# Designing a minibinder against a Paenibacillus GGDEF protein

How does a small protein grip a surface that is part grease and part charge? Our site, on a GGDEF domain-containing protein from Paenibacillus, mixes nonpolar helix faces and a proline-rich loop with exposed arginines. A binder must cover the former while accommodating the latter.

The target: MTGLSNRRELERCLESWDALGEPYAVILLDIDHFKAINDTYGHQTGDQILKLVAAVMVHCAPADAVCSRFGGEEFVILLRERSLDTAYRMAERIRRAILVSPTPYSGTLTVSIGVSLYPEHGGNREDVFQAADMALYRAKGEGRNRTVAAGLSA

Our 65-residue starting binder: QRPYLSPEDVTEIEDKGDYVELRDKEGRIYASPREFLEEDRPGFFAMFDPKTGEVTPYFLDLKLR

Co-folded model of the target and the binder:
């Protein structure tokens, strides 16, 4: 285990927070070019990169945040936060820490991040996650190695 | 539980501008964004061990002068 919550723990947390009805931020993170890293350097190297990303997330997040692996190379942070700007700045701290991290290969590790806020970017869990996912998609399309907040690209 | 790095084990410190890099006497490489070292909390250093090729995240209680 990378020190992260599993999918079931994430769902349990969301059920609890939805019941409270209070604002929260969704931060989705995807490792840029992760398949290429695995293909070039092997799955052991890929696993080391996953552990690094997880450790950075846990270090940067507040103690009451929920950090979870969301897919093979995708991660999520849920945090009790009203300010999109504050959530964006935390995402940027994570991105910059990963950017400067030493790697087991002669390349630079980067991530792309999407950020959304309940209820501002969606009236329910599904819509808020979709907004973060769309922001993440835009970060990748705009050149990767960046954070995009939902609703900022007017 | 944080890994330990004594100041006397640090052989090199390089200021790269946006981040600081340091090495220990075993040749391990540590890096931290500068802003982490300015915060009132333990520093964060990702460690790269050239012998094993492994990256192990560190949280150092080491104040760089």
């Amino acid at each position: 285990m990378t020190g992260l919550s599993n999918r079931r723990e994430l769902e349990r947390c969301l059920e609890s927070w939805d019941a409270l009805g209070e604002p929260y931020a969704v931060i989705l993170l995807d490792i840029d070019h992760f398949k290429a890293i695995n293909d070039t350097y092997g799955h052991q190297t890929g696993d080391q990169i996953l552990k690094l990303v997880a450790a950075v997330m846990v270090h940067c997040a507040p103690a009451d945040a929920v950090c979870s692996r969301f897919g093979g190379e995708e991660f999520v942070i849920l945090l009790r936060e009203r300010s999109l700007d504050t959530a964006y700045r935390m995402a940027e701290r994570i991105r910059r820490a990963i950017l400067v991290s030493p790697t087991p290969y002669s390349g630079t590790l980067t991530v792309s991040i999407g950020v959304s806020l309940y209820p501002e970017h969606g009236g329910n869990r599904e819509d808020v996650f979709q907004a973060a996912d769309m922001a993440l998609y835009r970060a990748k399309g705009e050149g990767r190695n960046r954070t995009v907040a939902a609703g900022l690209s007017a | 539980q944080r890994p330990y790095l004594s100041p006397e084990d640090v052989t090199e410190i390089e200021d790269k501008g946006d981040y600081v890099e340091l090495r220990d006497k075993e040749g391990r490489i540590y890096a931290s964004p500068r802003e982490f070292l300015e915060e009132d909390r333990p520093g964060f250093f990702a460690m790269f061990d050239p012998k094993t090729g492994e990256v192990t995240p560190y949280f150092l209680d080491l104040k760089l002068r």

Every structure and outcome here comes from computer prediction, with no assay behind it. Each trial modifies the best design so far, which we call the parent.

## Trial 1: Pro3Lys/Pro57Ala

The binder's Pro3 has no lasting target contact, while its Pro57, on strand 6, rests on the target's Leu52 and Ala55. The binder with Pro3Lys/Pro57Ala is predicted to bind more avidly, and becomes the parent.

Lys3 stays free and Ala57 only grazes those residues, but the binder's Val55 gains a backbone hydrogen bond to the target's Gln48. Losing a proline may let the strand settle, though we cannot separate the replacements.

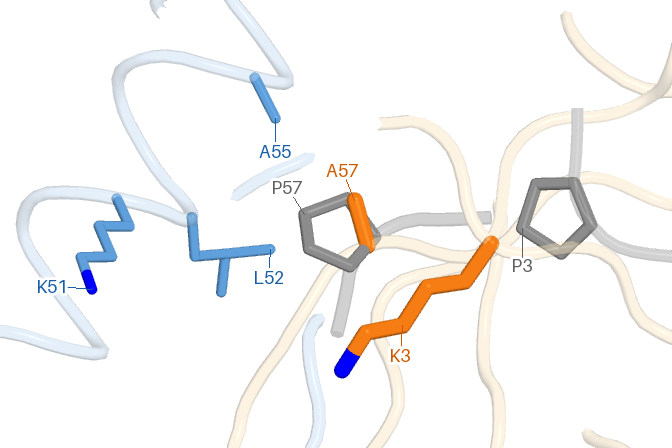
Pro57Ala and Pro3Lys with target Lys51, Leu52 and Ala55; old side chains are gray, new ones orange and target residues blue. Only one of the repeated predictions is pictured each time, with dashes for its possible hydrogen bonds; some don't hold up in repeat predictions, and the text doesn't count them.

## Trial 2: Phe44Tyr/Val55Thr

Let's talk about Phe44Tyr/Val55Thr. The binder's Phe44, on strand 5, covers the target's Ala55, Val56 and His59, and its Val55 touches Gln48, Leu52 and Pro104. The pair is predicted to hurt binding badly.

No reliable complex emerges. Both replacements bring hydroxyls to largely nonpolar contacts, and either could be costly to bury.

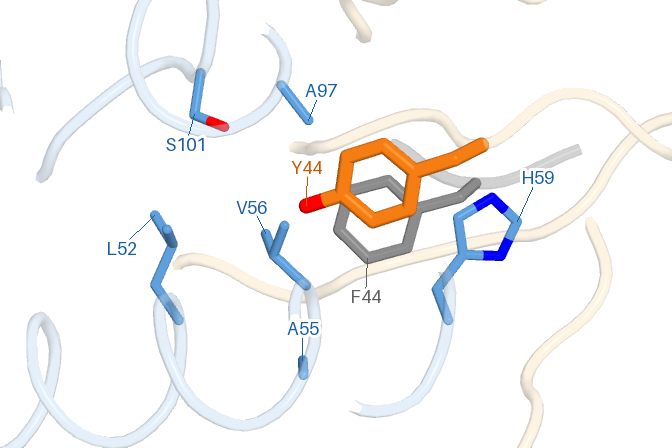
Phe44Tyr with target Ala55, Val56 and His59.

## Trial 3: Glu39Asp

The binder's loop residue Glu39 forms a salt bridge with the target's Arg93. The Glu39Asp mutant is expected to bind less avidly than the parent.

Asp39 keeps the bridge, but the binder's Glu35 loses its own to Arg93, and its Arg41 loses a hydrogen bond to the target's His59 backbone. The shorter side chain may pull the loop out of position.

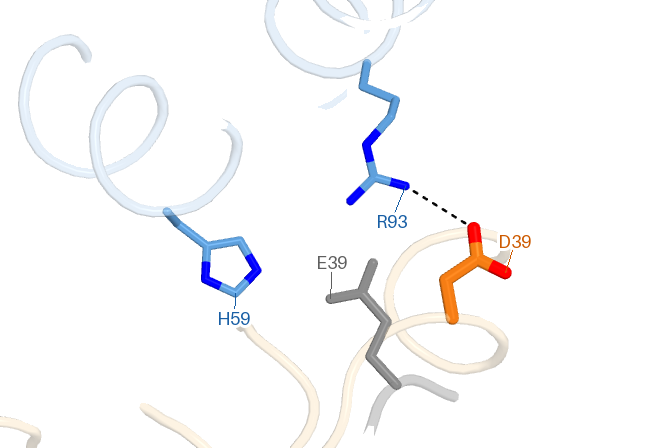
Glu39Asp with target His59 and Arg93.

## Trial 4: Phe48Ile

The binder's Phe48, on strand 5, lies against the target's Pro102, Thr103 and Pro104. Predicted binding with Phe48Ile worsens.

The variant's placement is uncertain. Flat aromatic rings stack well on prolines, and branched isoleucine probably cannot offer the same face.

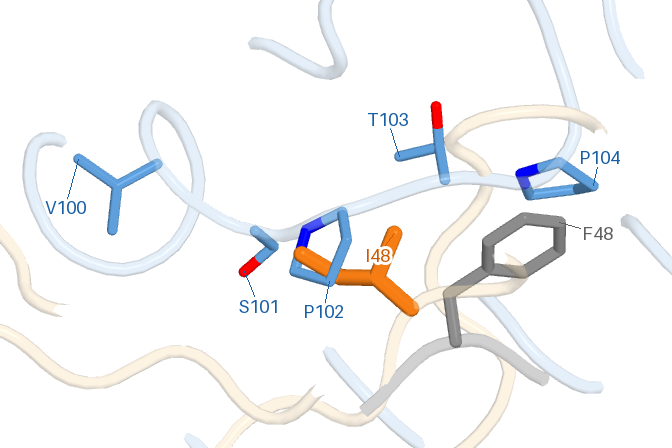
Phe48Ile, laid onto the parent's pose, with target Pro102, Thr103 and Pro104.

## Trial 5: Ile29Met/Ala31Leu

On binder strand 4, Ile29 touches the target's Pro102, and Ala31 skims Val100 and Pro102. By prediction, Ile29Met/Ala31Leu leaves the binder holding the target far less tightly.

We get no dependable arrangement to inspect. Leucine may crowd a space suited to alanine, but methionine could also be responsible.

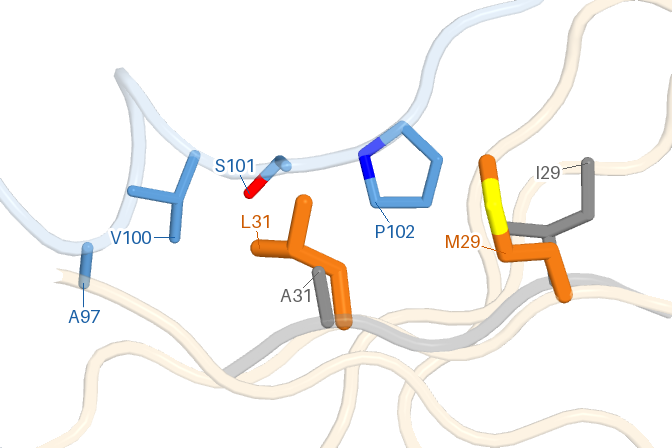
Ala31Leu and Ile29Met, laid onto the parent's pose, with target Val100 and Pro102.

## Trial 6: Phe48Tyr

We return to the binder's Phe48, on the target's Pro102, Thr103 and Pro104. The binder with Phe48Tyr is expected to bind more avidly, and we carry it forward.

Tyrosine touches the same residues, so the contacts alone do not explain the gain. Perhaps its ring preserves the stacking while its hydroxyl suits a partly exposed edge.

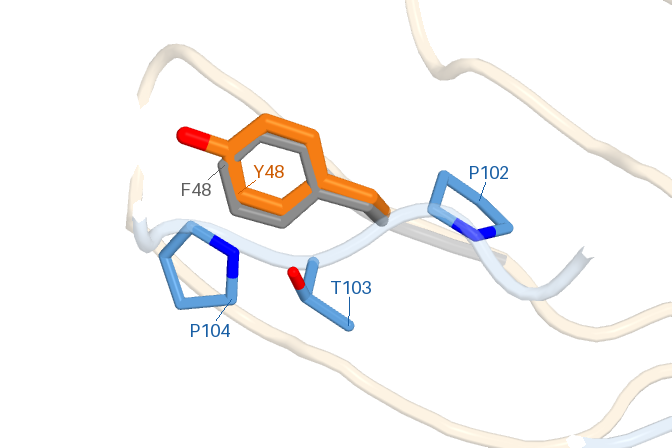
Phe48Tyr with target Pro102, Thr103 and Pro104.

## Trial 7: Pro33Thr/Tyr48Asn

Now consider Pro33Thr/Tyr48Asn. The binder's Pro33 sits on the target's Ala97 and Val100, and its Tyr48 covers the proline-rich loop. The pair is predicted to weaken binding severely.

The partners find no convincing fit. Each replacement trades a ring for a small polar group, so either or both may sacrifice nonpolar packing.

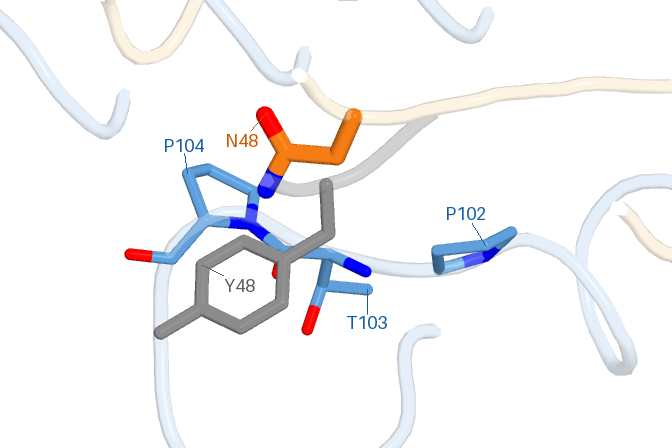
Tyr48Asn with target Pro102, Thr103 and Pro104.

## Trial 8: Phe36Leu/Phe44Val

The binder's Phe36, in its helix, reaches the target's His59, Cys60, Arg93 and Ala97, while its Phe44 covers Ala55, Val56 and His59. The Phe36Leu/Phe44Val mutant is predicted to bind far less avidly.

Leu36 retains only Cys60 and Arg93, and Val44 only His59. Shrinking both side chains together probably leaves the space between the target's helices underfilled.

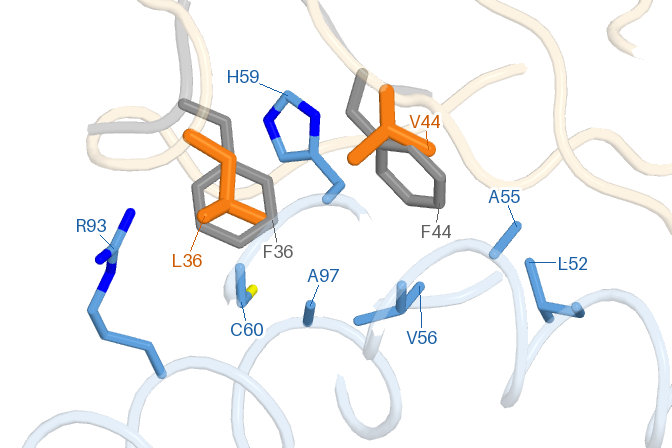
Phe36Leu and Phe44Val with target Val56, His59, Cys60, Arg93 and Ala97.

## Trial 9: Phe44Glu/Ala57Ile

The binder's Phe44 still lies on the target's Ala55, Val56 and His59, and its Ala57 brushes Leu52 and Ala55. Modelled binding with Phe44Glu/Ala57Ile worsens sharply.

No trustworthy complex appears. Burying a carboxylate on this patch is a plausible cause, although isoleucine might also crowd the helix.

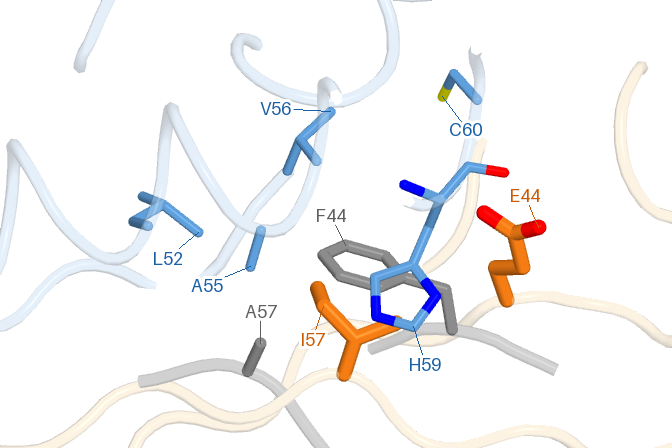
Phe44Glu and Ala57Ile with target Leu52, Ala55, Val56 and His59.

## Trial 10: Arg41Gly

The binder's loop residue Arg41 leans on the target's His59 and hydrogen bonds to its backbone, but also sits near the like-charged Arg93. In the prediction, Arg41Gly leaves binding much weaker.

The binder has no clear placement. Any relief from repulsion seems outweighed by lost contacts, or by glycine loosening the loop.

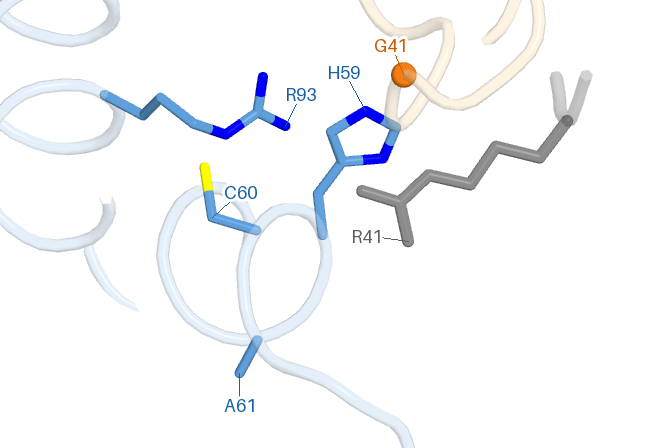
Arg41Gly, laid onto the parent's pose, with target His59 and Arg93.

## Trial 11: Thr56Asp

The binder's Thr56, on strand 6, only just reaches the target's Leu52. The binder with Thr56Asp is computed to bind more avidly, so it becomes the parent.

Asp56 merely grazes the target's Ala55 and His59. Elsewhere, the binder's Ala31 settles on Val100, Pro33 on Arg96 and Phe44 on Cys60, while Phe36 leaves His59 and Cys60. The benefit may come from this reseating, since the aspartate has no obvious partner.

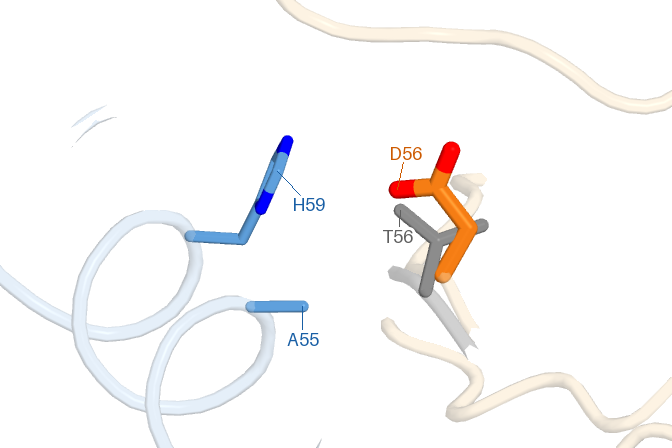
Thr56Asp, with the old binder laid onto the new pose, beside target Ala55 and His59.

## Trial 12: Phe44Leu

Let's turn to Phe44Leu. The binder's Phe44 now contacts the target's Val56, His59, Cys60 and Ala97. The replacement is predicted to help binding, and we keep it.

Leu44 touches only His59 and Cys60, but the binder's Ala57 gains packing on Val56 and a backbone hydrogen bond to His59. A somewhat smaller, still nonpolar side chain may let strand 6 approach the helix.

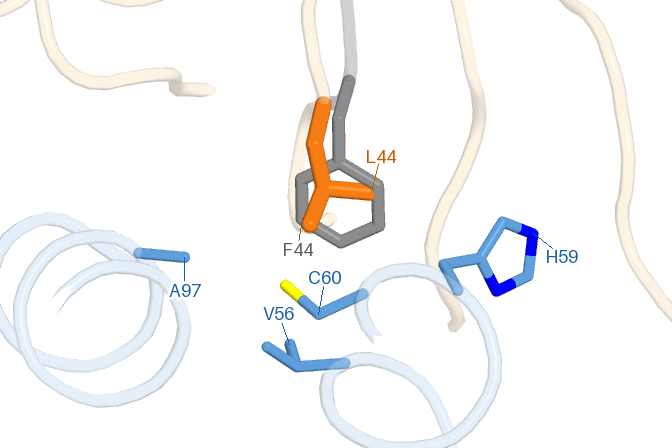
Phe44Leu with target Val56, His59, Cys60 and Ala97.

## Trial 13: Pro33Ser

The binder's Pro33 nestles against the target's Arg96, Ala97 and Val100. The Pro33Ser mutant is expected to bind far less avidly than the parent.

Ser33 keeps only Val100, which the binder's Ala31 no longer packs against. A new salt bridge from the binder's Asp40 to Arg93 does not compensate. Proline's rigid, nonpolar ring probably matters, consistent with the earlier threonine variant.

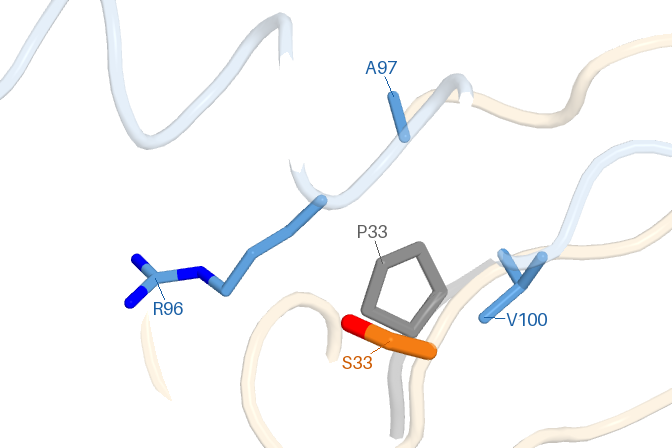
Pro33Ser with target Arg96, Ala97 and Val100.

## Trial 14: Tyr19Trp/Ala46Tyr

The binder's Tyr19, on strand 3, meets the target's Val100, and its Ala46, on strand 5, meets Ser101. Predicted binding with Tyr19Trp/Ala46Tyr falls steeply.

No credible complex forms. Both side chains grow, and tyrosine in alanine's space seems the likelier obstruction, though neither is tested alone.

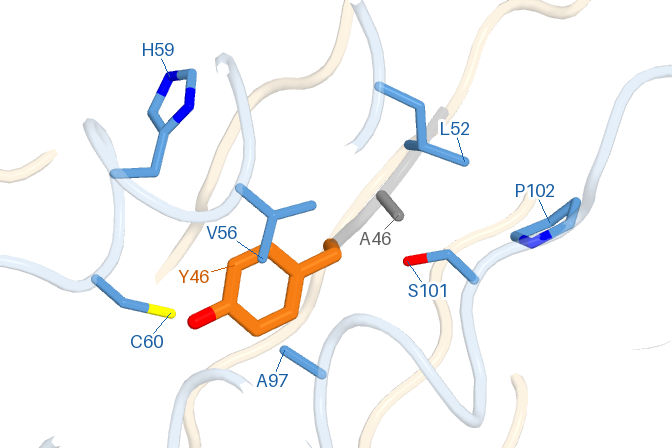
Ala46Tyr with target Leu52, Val56, Ser101 and Pro102.

## Trial 15: Glu35Leu/Glu54Gly

The binder's helical Glu35 pairs with the target's Arg96, while its Glu54, on strand 6, has no persistent partner. Glu35Leu/Glu54Gly is expected to leave the binder attached far less tightly.

The docking is unresolved. Leucine cannot make the salt bridge, and glycine may destabilize the strand; either could account for the loss.

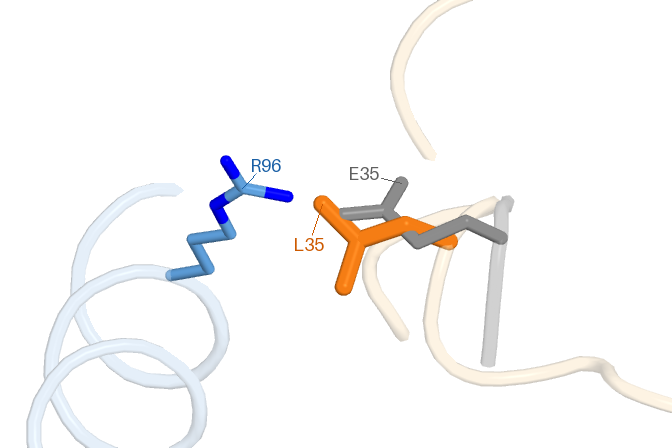
Glu35Leu, laid onto the parent's pose, with target Arg96.

## Trial 16: Arg2Lys/Val55Met

The binder's Arg2 touches the target's His59 and hydrogen bonds to the backbone of Val58 and Ala61. Its Val55 contacts Gln48, Lys51 and Leu52. The binder with Arg2Lys/Val55Met is predicted to bind more avidly, and becomes the parent.

Lys2 keeps the Ala61 bond and lies along Val58 and His59. Met55 spans Gln48, Ile49, Leu52 and Thr103, with a backbone hydrogen bond to Gln48, and the binder's Asp56 gains a salt bridge to Lys51. Methionine's reach plausibly helps, but the credit belongs to the pair.

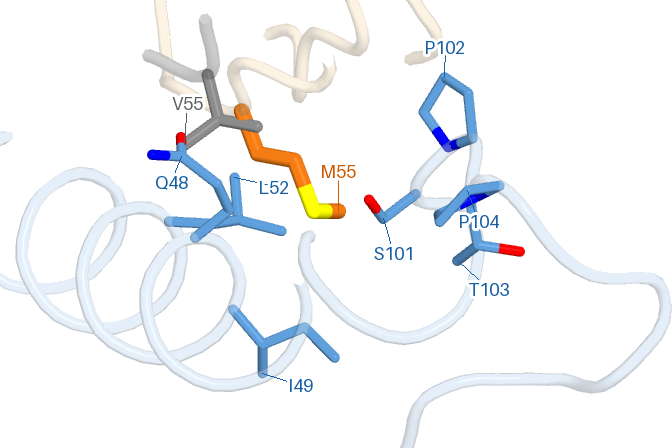
Val55Met with target Gln48, Ile49, Leu52 and Thr103.

## Trial 17: Tyr19Lys/Tyr30Leu

Let's look at Tyr19Lys/Tyr30Leu. The binder's Tyr19 rests on the target's Val100, and its Tyr30, on strand 4, hardly reaches Pro102. The pair is predicted to hurt binding greatly.

No reliable binding mode remains. Lysine may cover valine poorly, but the leucine could equally be responsible.

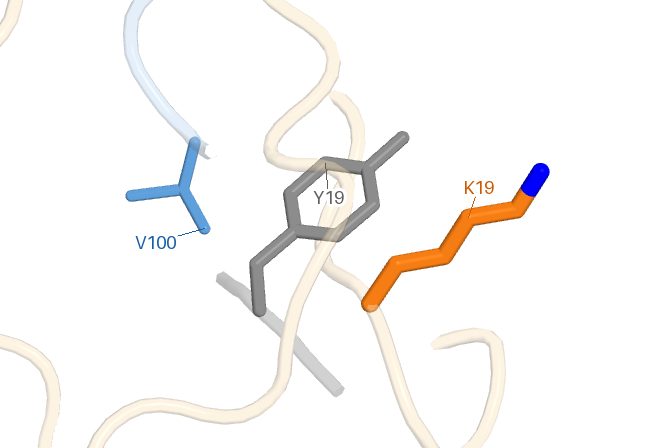
Tyr19Lys with target Val100.

## Trial 18: Tyr30Leu

Here we change only the binder's Tyr30, with its glancing contact on the target's Pro102. The Tyr30Leu mutant is expected to bind far less avidly than the parent.

Again the placement is uncertain. So slight a contact does not explain the loss; perhaps the ring supports the binder's own fold. Since this replacement does such damage alone, the previous trial cannot tell us Lys19's effect.

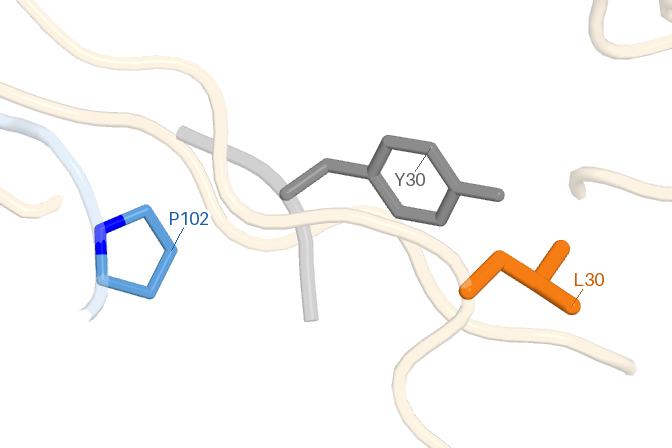
Tyr30Leu, laid onto the parent's pose, with target Pro102.

## What this target wants

The best design comes from trial 16 and carries Arg2Lys/Pro3Lys/Phe44Leu/Phe48Tyr/Val55Met/Thr56Asp/Pro57Ala. Its interface is confidently modelled, and its predicted binding far exceeds that of the start.

Its sequence: QKKYLSPEDVTEIEDKGDYVELRDKEGRIYASPREFLEEDRPGLFAMYDPKTGEMDAYFLDLKLR

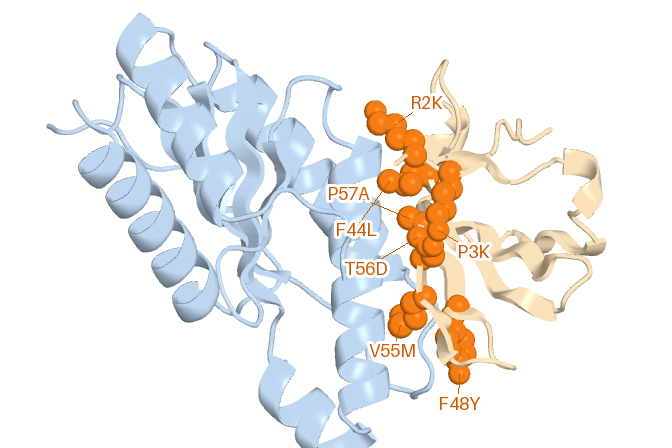
The final complex, with the target pale blue, the binder pale orange and side chains that differ from the start as orange spheres.

Around the target's proline-rich loop, the predictions favor an aromatic ring at binder position 48, preferably tyrosine, and proline at 33 against Ala97 and Val100. Along the helix running from the target's Gln48 to Cys60, they favor leucine at binder position 44 and, from paired trials, methionine at 55 and alanine at 57, whose backbones also form hydrogen bonds.

At the charged edges, the favored design sets its Glu35 and Glu39 against the target's Arg96 and Arg93, and its Glu54 and Asp56 against Lys51. The binder's Arg41 and Tyr30 are worth keeping, despite the like charge near one and the slight contact of the other.

The predictions argue against shortening the binder's Glu39, removing the ring at 33 or 48, or shrinking 36 and 44 together. More tentatively, because these replacements come in pairs, they discourage bulk at 31 and 46 and polar groups at 44 and 55.